Substitutions in a minibinder against a Bacteroidota phage envelope protein

The target is a phage envelope protein from Bacteroidota.

Target sequence: MFTIAEIKAAHSNVKSGADFPAYITTIHGMGVIRYDVYVSDGHTDYYGERDFKISSDGKYDQLTISDVSNPGQFKVDLKAHQQGKTDYLTFCKDAAKSGVYKWQVVMKTLTCIYFDGAGQALLAEIIPQ

Starting minibinder sequence: SVKALEELLAYKRYRFQFFLQLAGENMDDPELREKYEKIAEEEKRAIAALEKALEEEKAKEAQ

Computed backbone of the complex, before any changes:
Amino acid sequence: MFTIAEIKAAHSNVKSGADFPAYITTIHGMGVIRYDVYVSDGHTDYYGERDFKISSDGKYDQLTISDVSNPGQFKVDLKAHQQGKTDYLTFCKDAAKSGVYKWQVVMKTLTCIYFDGAGQALLAEIIPQ
Amino acid sequence: SVKALEELLAYKRYRFQFFLQLAGENMDDPELREKYEKIAEEEKRAIAALEKALEEEKAKEAQ
């Protein structure tokens, strides 16, 4: 089992040379099997084995998530973000406008999956190593 | 090669996203947020340089 304090410690110990797969390996070794980041306020649910779950606090003022998903626009905005064109909060606002409710990172498969409020996967990416 | 540059670019773009996500997860810790925003800014500059190198390499292969 793991705590929010242990997750925060894992964040603070990430070195400039580390990458996303290295971070995933670290928290997977602590027992995290997946986590969901909620676009509405930026909180994260961390899941472990046997339905173990802990949650972070919200990180920003609540965003309204569009009821109409727009995967095409979201793909454009995600690419722009990955190219360095938007900061984190701007990306979250863009995602909300296109109906992205949450994204999920799965430790075992190194995948990031973006979902709308109806639970439909709008986009899935394999995290590069 | 074009393939090698595309793979490195994809990797660097995910590093940018990752460090901004870490900053976002630690928005309540200004020192840690700024640390990761600075690293993300360094990745952004590397991305721009690699995008230019990729365009040059594609132009060579079109010759």

All structures and binding effects described here are computed rather than measured, and they may be mistaken.

Round 1 introduces L20S in the binder's first helix, and the model reports improved binding to the target. Binder L20 rests against target D87, whereas serine only grazes target H81 and Y88. A small polar group may suit this site better than a hydrophobic one beside an acidic residue. The variant becomes the current lead.

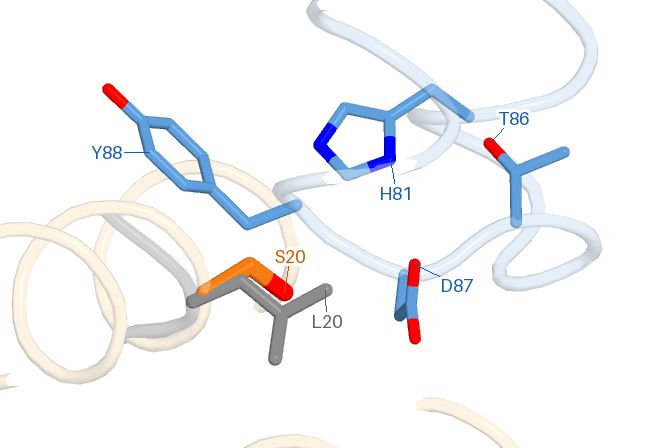
L20S, with the old side chain in gray, the new one in orange, and target H81, T86, D87 and Y88 in blue. Here and below, any dashes link polar atoms that lie close in one sampled model; a bond that most other predictions lack is treated as absent in the text.

In round 2, given Q21H and M27P, predicted binding rises. Binder H21 keeps the glutamine's contact with target Y88, reaches target F91 and W103, and hydrogen-bonds to target H81. In the binder's loop, proline meets target K59 as methionine does. A compact polar ring plausibly suits the aromatic cluster, although the two effects cannot be separated. Both substitutions are carried forward.

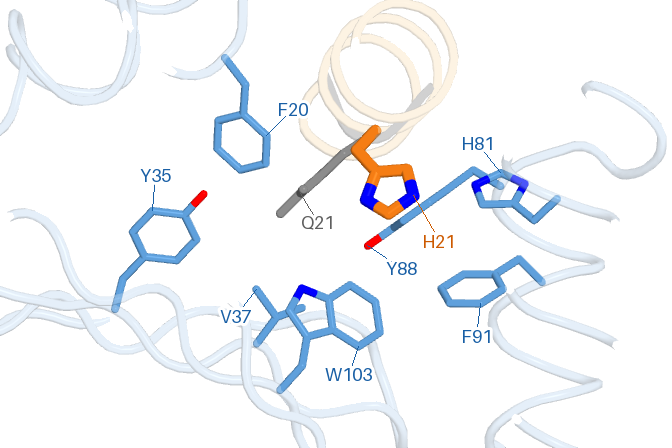
Q21H among target residues including H81, Y88, F91 and W103.

Round 3 concerns the N26Y variant, and the predicted verdict is an impaired binder. This loop residue keeps its hydrogen bond to target H11 and adds packing against target K8 and H11, while binder Y36 loses its packing with target V14. The contacts do not clearly explain the decline, and the current lead stands.

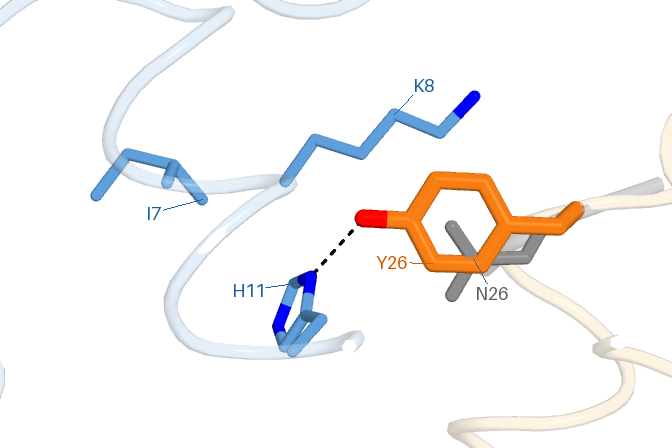
N26Y beside target I7, K8 and H11.

Round 4 combines K12Y, Y14F and Y36F, and the prediction is, in short, far worse. Binder position 12 makes no lasting contact either way. Removing the tyrosine hydroxyls costs position 14 its hydrogen bond to target E125, and position 36 its bonds to the backbone of target H11 and V14. The binder also shifts on the target. No single substitution can be blamed, and none is kept.

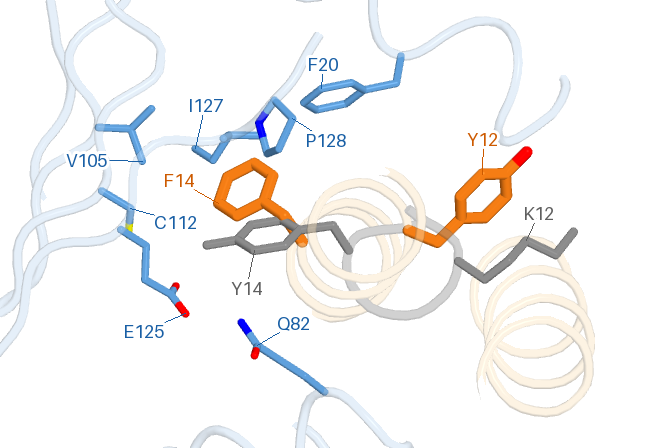
Y14F and K12Y, with target residues including F20, E125, I127 and P128.

For round 5, with F18Y, E25D and I47V, the model reports greatly impaired binding. Binder F18 sits among target V14, D19, F20 and Y23, of which tyrosine retains only F20 and Y23. Binder position 25 stays marginal, and position 47 still meets target Q83. An added hydroxyl may fit poorly in the largely hydrophobic site, though it is not tested alone. The set is discarded.

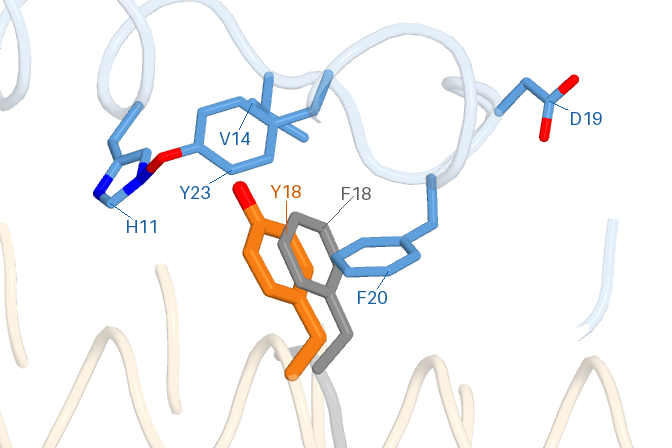
F18Y with target H11, V14, D19, F20 and Y23.

In round 6, given Y11I and N26Y, predicted binding drops. Isoleucine at binder position 11 lies against target P128 and Q129 but cannot reproduce the tyrosine's hydrogen bond to target D19. Binder Y26 again contacts target K8 and H11. Since N26Y alone is already unfavorable in this background, the share due to Y11I is unclear. Neither is retained.

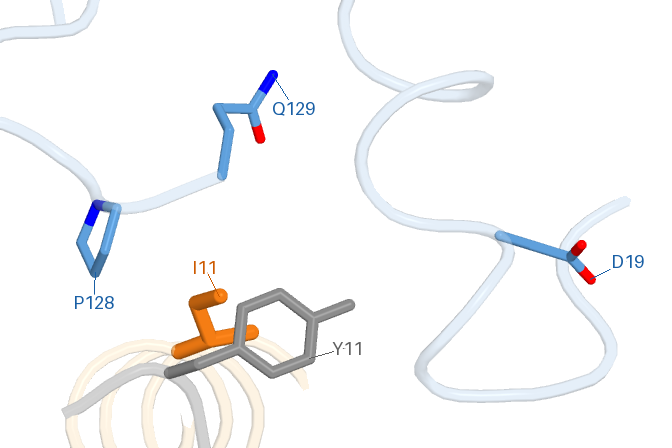
Y11I near target D19, P128 and Q129.

Round 7 concerns the variant with R13Y, Y14F and N26Y, and the predicted verdict is an improved binder. Binder R13 places a positive charge near target K79, whereas tyrosine lies along target K79, Q82 and Q83 without that repulsion. Binder F14 touches target E125 without a hydrogen bond, and binder Y26 adds contact with target K8. Charge relief is a plausible source of the gain, but it is not isolated. All three substitutions enter the current lead.

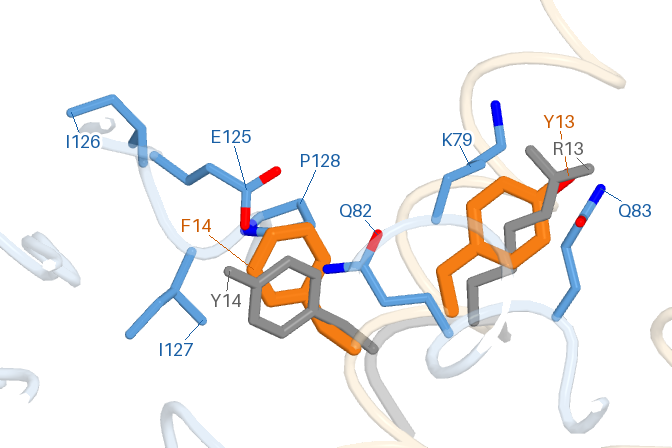
Y14F and R13Y, with target residues including K79, Q82, Q83 and E125.

Round 8 brings Y11N, G24Q and K35R, and the prediction is, in a word, worse. Binder Q24 gains contact with target Y88, and binder R35 keeps the lysine's backbone hydrogen bonds while reaching target K15. Binder N11, however, meets only target P128, giving up the tyrosine's bond to target D19. That loss may outweigh the additions, and the current lead is unchanged.

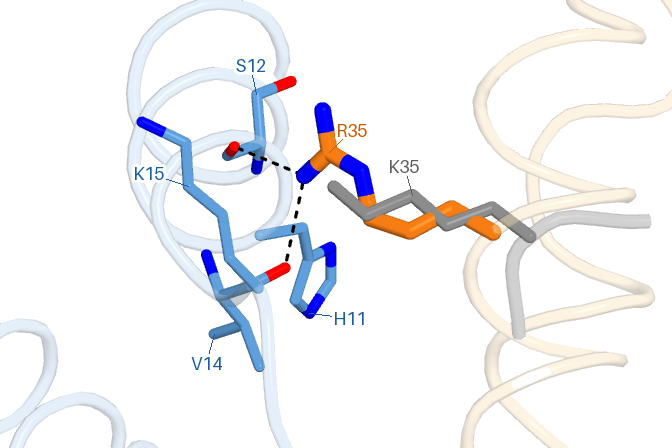
K35R beside target H11, S12, V14 and K15.

For round 9, with K44A alone, the model reports greatly impaired binding. Binder K44 extends from the second helix to target G84, which alanine scarcely reaches. Elsewhere, binder Y11 loses target D19 and Q129 and moves against target F20. The long side chain may therefore help set how the whole binder sits. Lysine is retained.

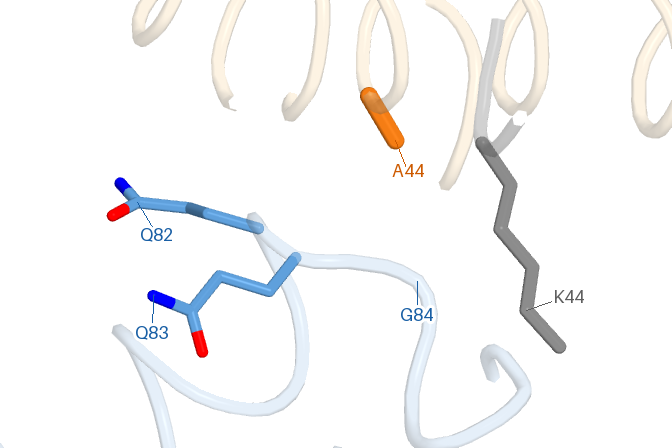
K44A near target Q82, Q83 and G84.

In round 10, given L22D, predicted binding drops sharply. Binder L22 covers target H11 and V14, while aspartate hydrogen-bonds to the histidine but leaves the valine. Binder F18 also loses target V14. The new bond probably cannot repay the cost of putting a charge on a hydrophobic patch, and leucine stays.

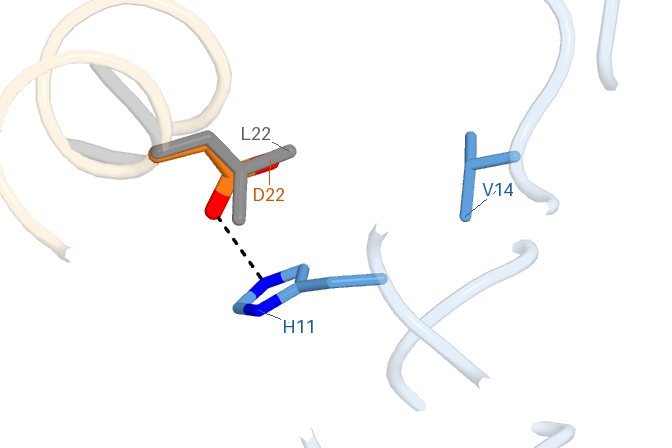
L22D with target H11 and V14.

Round 11 concerns the variant with Y13R, F14R and P27L, and the predicted verdict is a greatly impaired binder. Binder R14 forms a salt bridge with target E125 but loses target I127, and binder R13 gives up the packing against target K79. Binder position 27 still meets target K59. The salt bridge seems a poor exchange for the aromatic contacts, although the loop change may also matter. None is adopted.

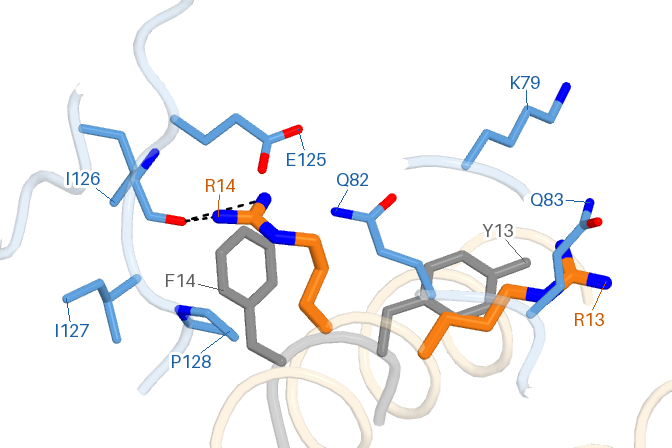
F14R and Y13R, with target residues including K79, Q82, E125 and I127.

Round 12 tests I47G, and the prediction can be summed up as worse. Binder I47 only brushes target Q82 and Q83, and glycine makes no persistent contact. The hydrogen bonds from binder Y11 to target D19 and from binder R15 to target S16 also disappear. Glycine tends to destabilize helices, so the effect may be indirect. Isoleucine is kept.

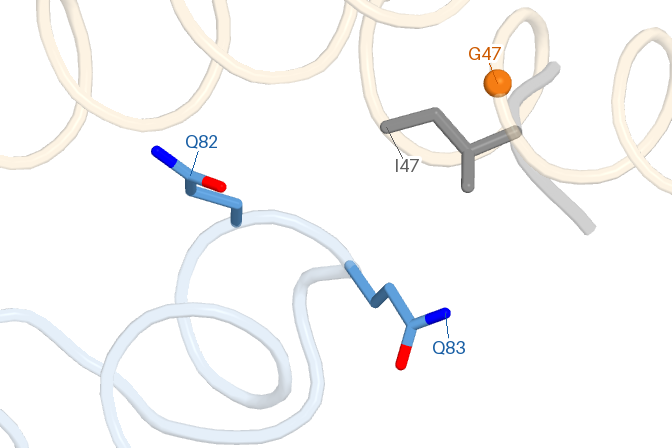
I47G near target Q82 and Q83.

For round 13, with F14Y, the model reports essentially unaltered binding. Tyrosine preserves the ring's contacts with target E125, I127 and P128, adds target F20 and restores the hydrogen bond to target E125. The hydroxyl thus appears dispensable in this background, perhaps because the bond merely replaces others made with water. The current lead keeps phenylalanine.

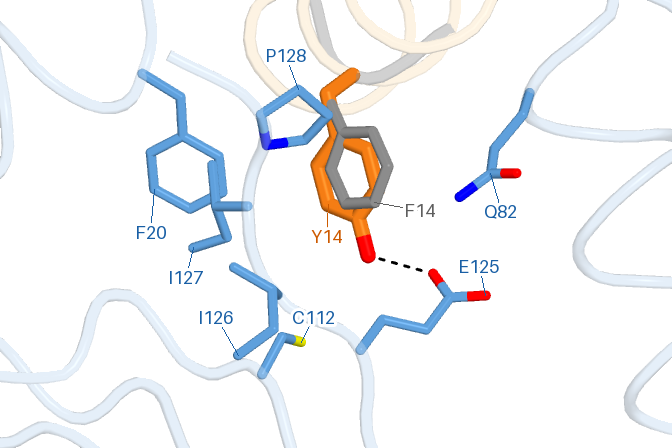
F14Y among target residues including F20, E125, I127 and P128.

In round 14, given Y11R, Y26N and Y36F, predicted binding stays about level. Binder R11 loses target D19 but lies against target P128 and Q129. Binder N26 keeps the hydrogen bond to target H11, and binder F36 trades a backbone bond to that histidine for contact with target V14. These tyrosines appear replaceable together, which cautions against blaming earlier declines solely on the lost bond to target D19. The variant is not adopted.

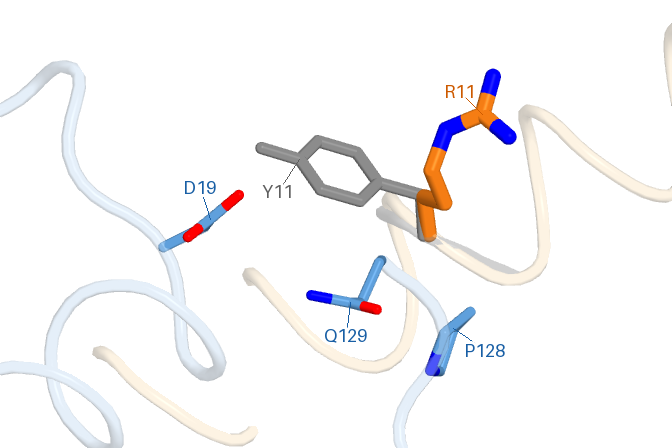
Y11R near target D19, P128 and Q129.

Round 15 concerns the variant with F14R and Q17F, and the predicted verdict is a much poorer binder. Binder R14 contacts only target P128 and forms no salt bridge this time. Binder F17 touches target L78 and H81 but forfeits the glutamine's hydrogen bonds to target Q82 and Y114. Either loss could be responsible, and both substitutions are dropped.

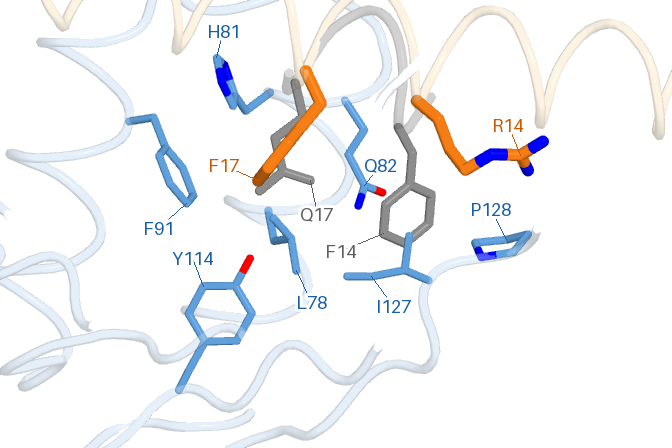
Q17F and F14R, with target residues including L78, H81, Q82, Y114 and P128.

Round 16 combines F14V, F18I and G24K, and the prediction is, put briefly, far worse. At binder position 14, valine keeps target I127 and P128 but loses target E125. Binder I18 retains only target F20, while binder K24 gains target Y88. The smaller branched side chains probably fill these sites less completely than the rings do. The current lead stands.

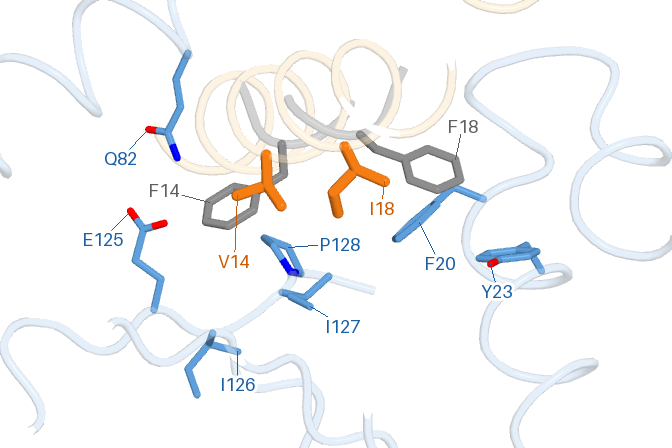
F14V and F18I, with target residues including F20, Y23, E125 and I127.

For round 17, with H21W, the model reports greatly impaired binding. Tryptophan keeps target Y88 and adds target V37, along with a backbone hydrogen bond to target K59. Meanwhile, binder F18 loses target V14 and D19, and binder R15 loses its bond to target S16. The larger ring may lever the first helix away from these partners. Histidine is retained.

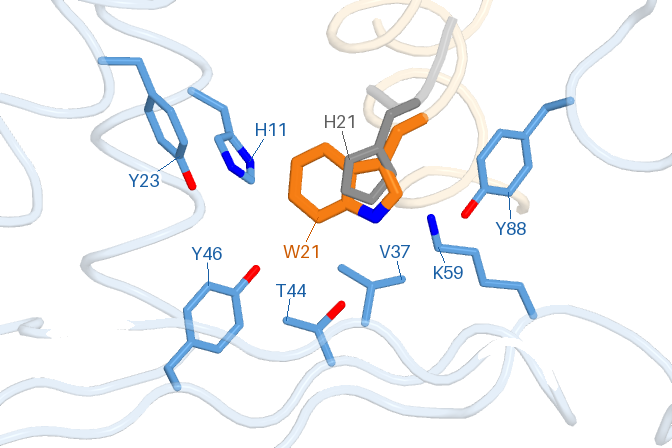
H21W among target residues including V37, K59 and Y88.

In round 18, given Q17L, predicted binding drops steeply. Leucine reaches target Y88, F91 and W103 but cannot hydrogen-bond to target Q82 and Y114, and binder Y11 moves off target D19. Together with the variant containing Q17F, this suggests that the position needs polar bonding more than additional hydrophobic contact. Glutamine stays.

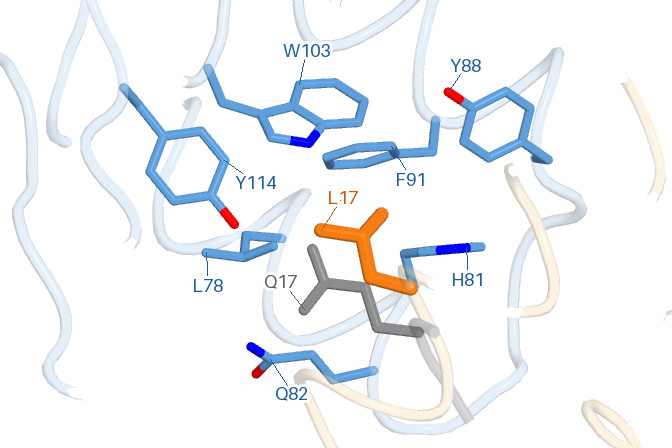
Q17L with target residues including Q82, Y88, F91, W103 and Y114.

The best design overall is the lead from round 7, which carries R13Y, Y14F, L20S, Q21H, N26Y and M27P. It is predicted to bind far better than the starting design, and its interface is modelled with confidence.

Final sequence: SVKALEELLAYKYFRFQFFSHLAGEYPDDPELREKYEKIAEEEKRAIAALEKALEEEKAKEAQ

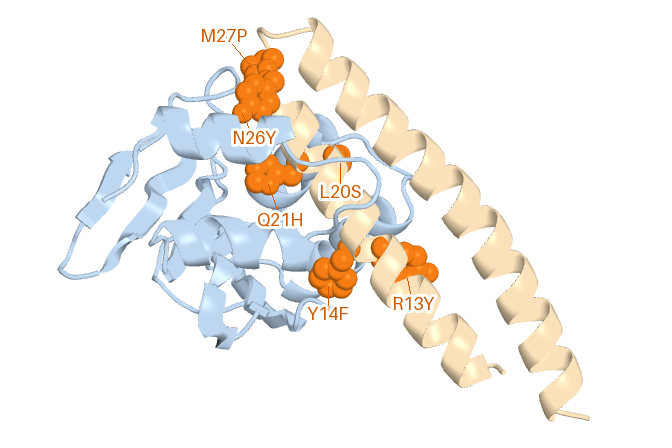
The final complex, with the target in pale blue, the binder in pale orange and the side chains that differ from the start as orange spheres.

Against this target, the predictions favor an interface carried mainly by binder positions 14, 17, 18, 21 and 22 on the first helix. Position 14 accepts phenylalanine or tyrosine against target I127 and P128. Phenylalanine at 18 and leucine at 22 cover the hydrophobic surface around target V14, while glutamine at 17 supplies hydrogen bonds to target Q82 and Y114. Serine is preferred to leucine at 20. Histidine at 21 and an uncharged ring at 13, beside target K79, belong to favorable combinations, although neither gain is isolated. On the second helix, the predictions favor keeping binder K44 and I47 despite their modest contacts.

The predictions disfavor aspartate at binder position 22, tryptophan at 21, hydrophobic replacements at 17 and truncation to alanine at 44 or glycine at 47. On the weaker evidence of combined substitutions, they also disfavor losing the ring at 14 or altering the phenylalanine at 18. A new hydrogen bond or salt bridge does not by itself signal better predicted binding, particularly when established packing is lost in exchange.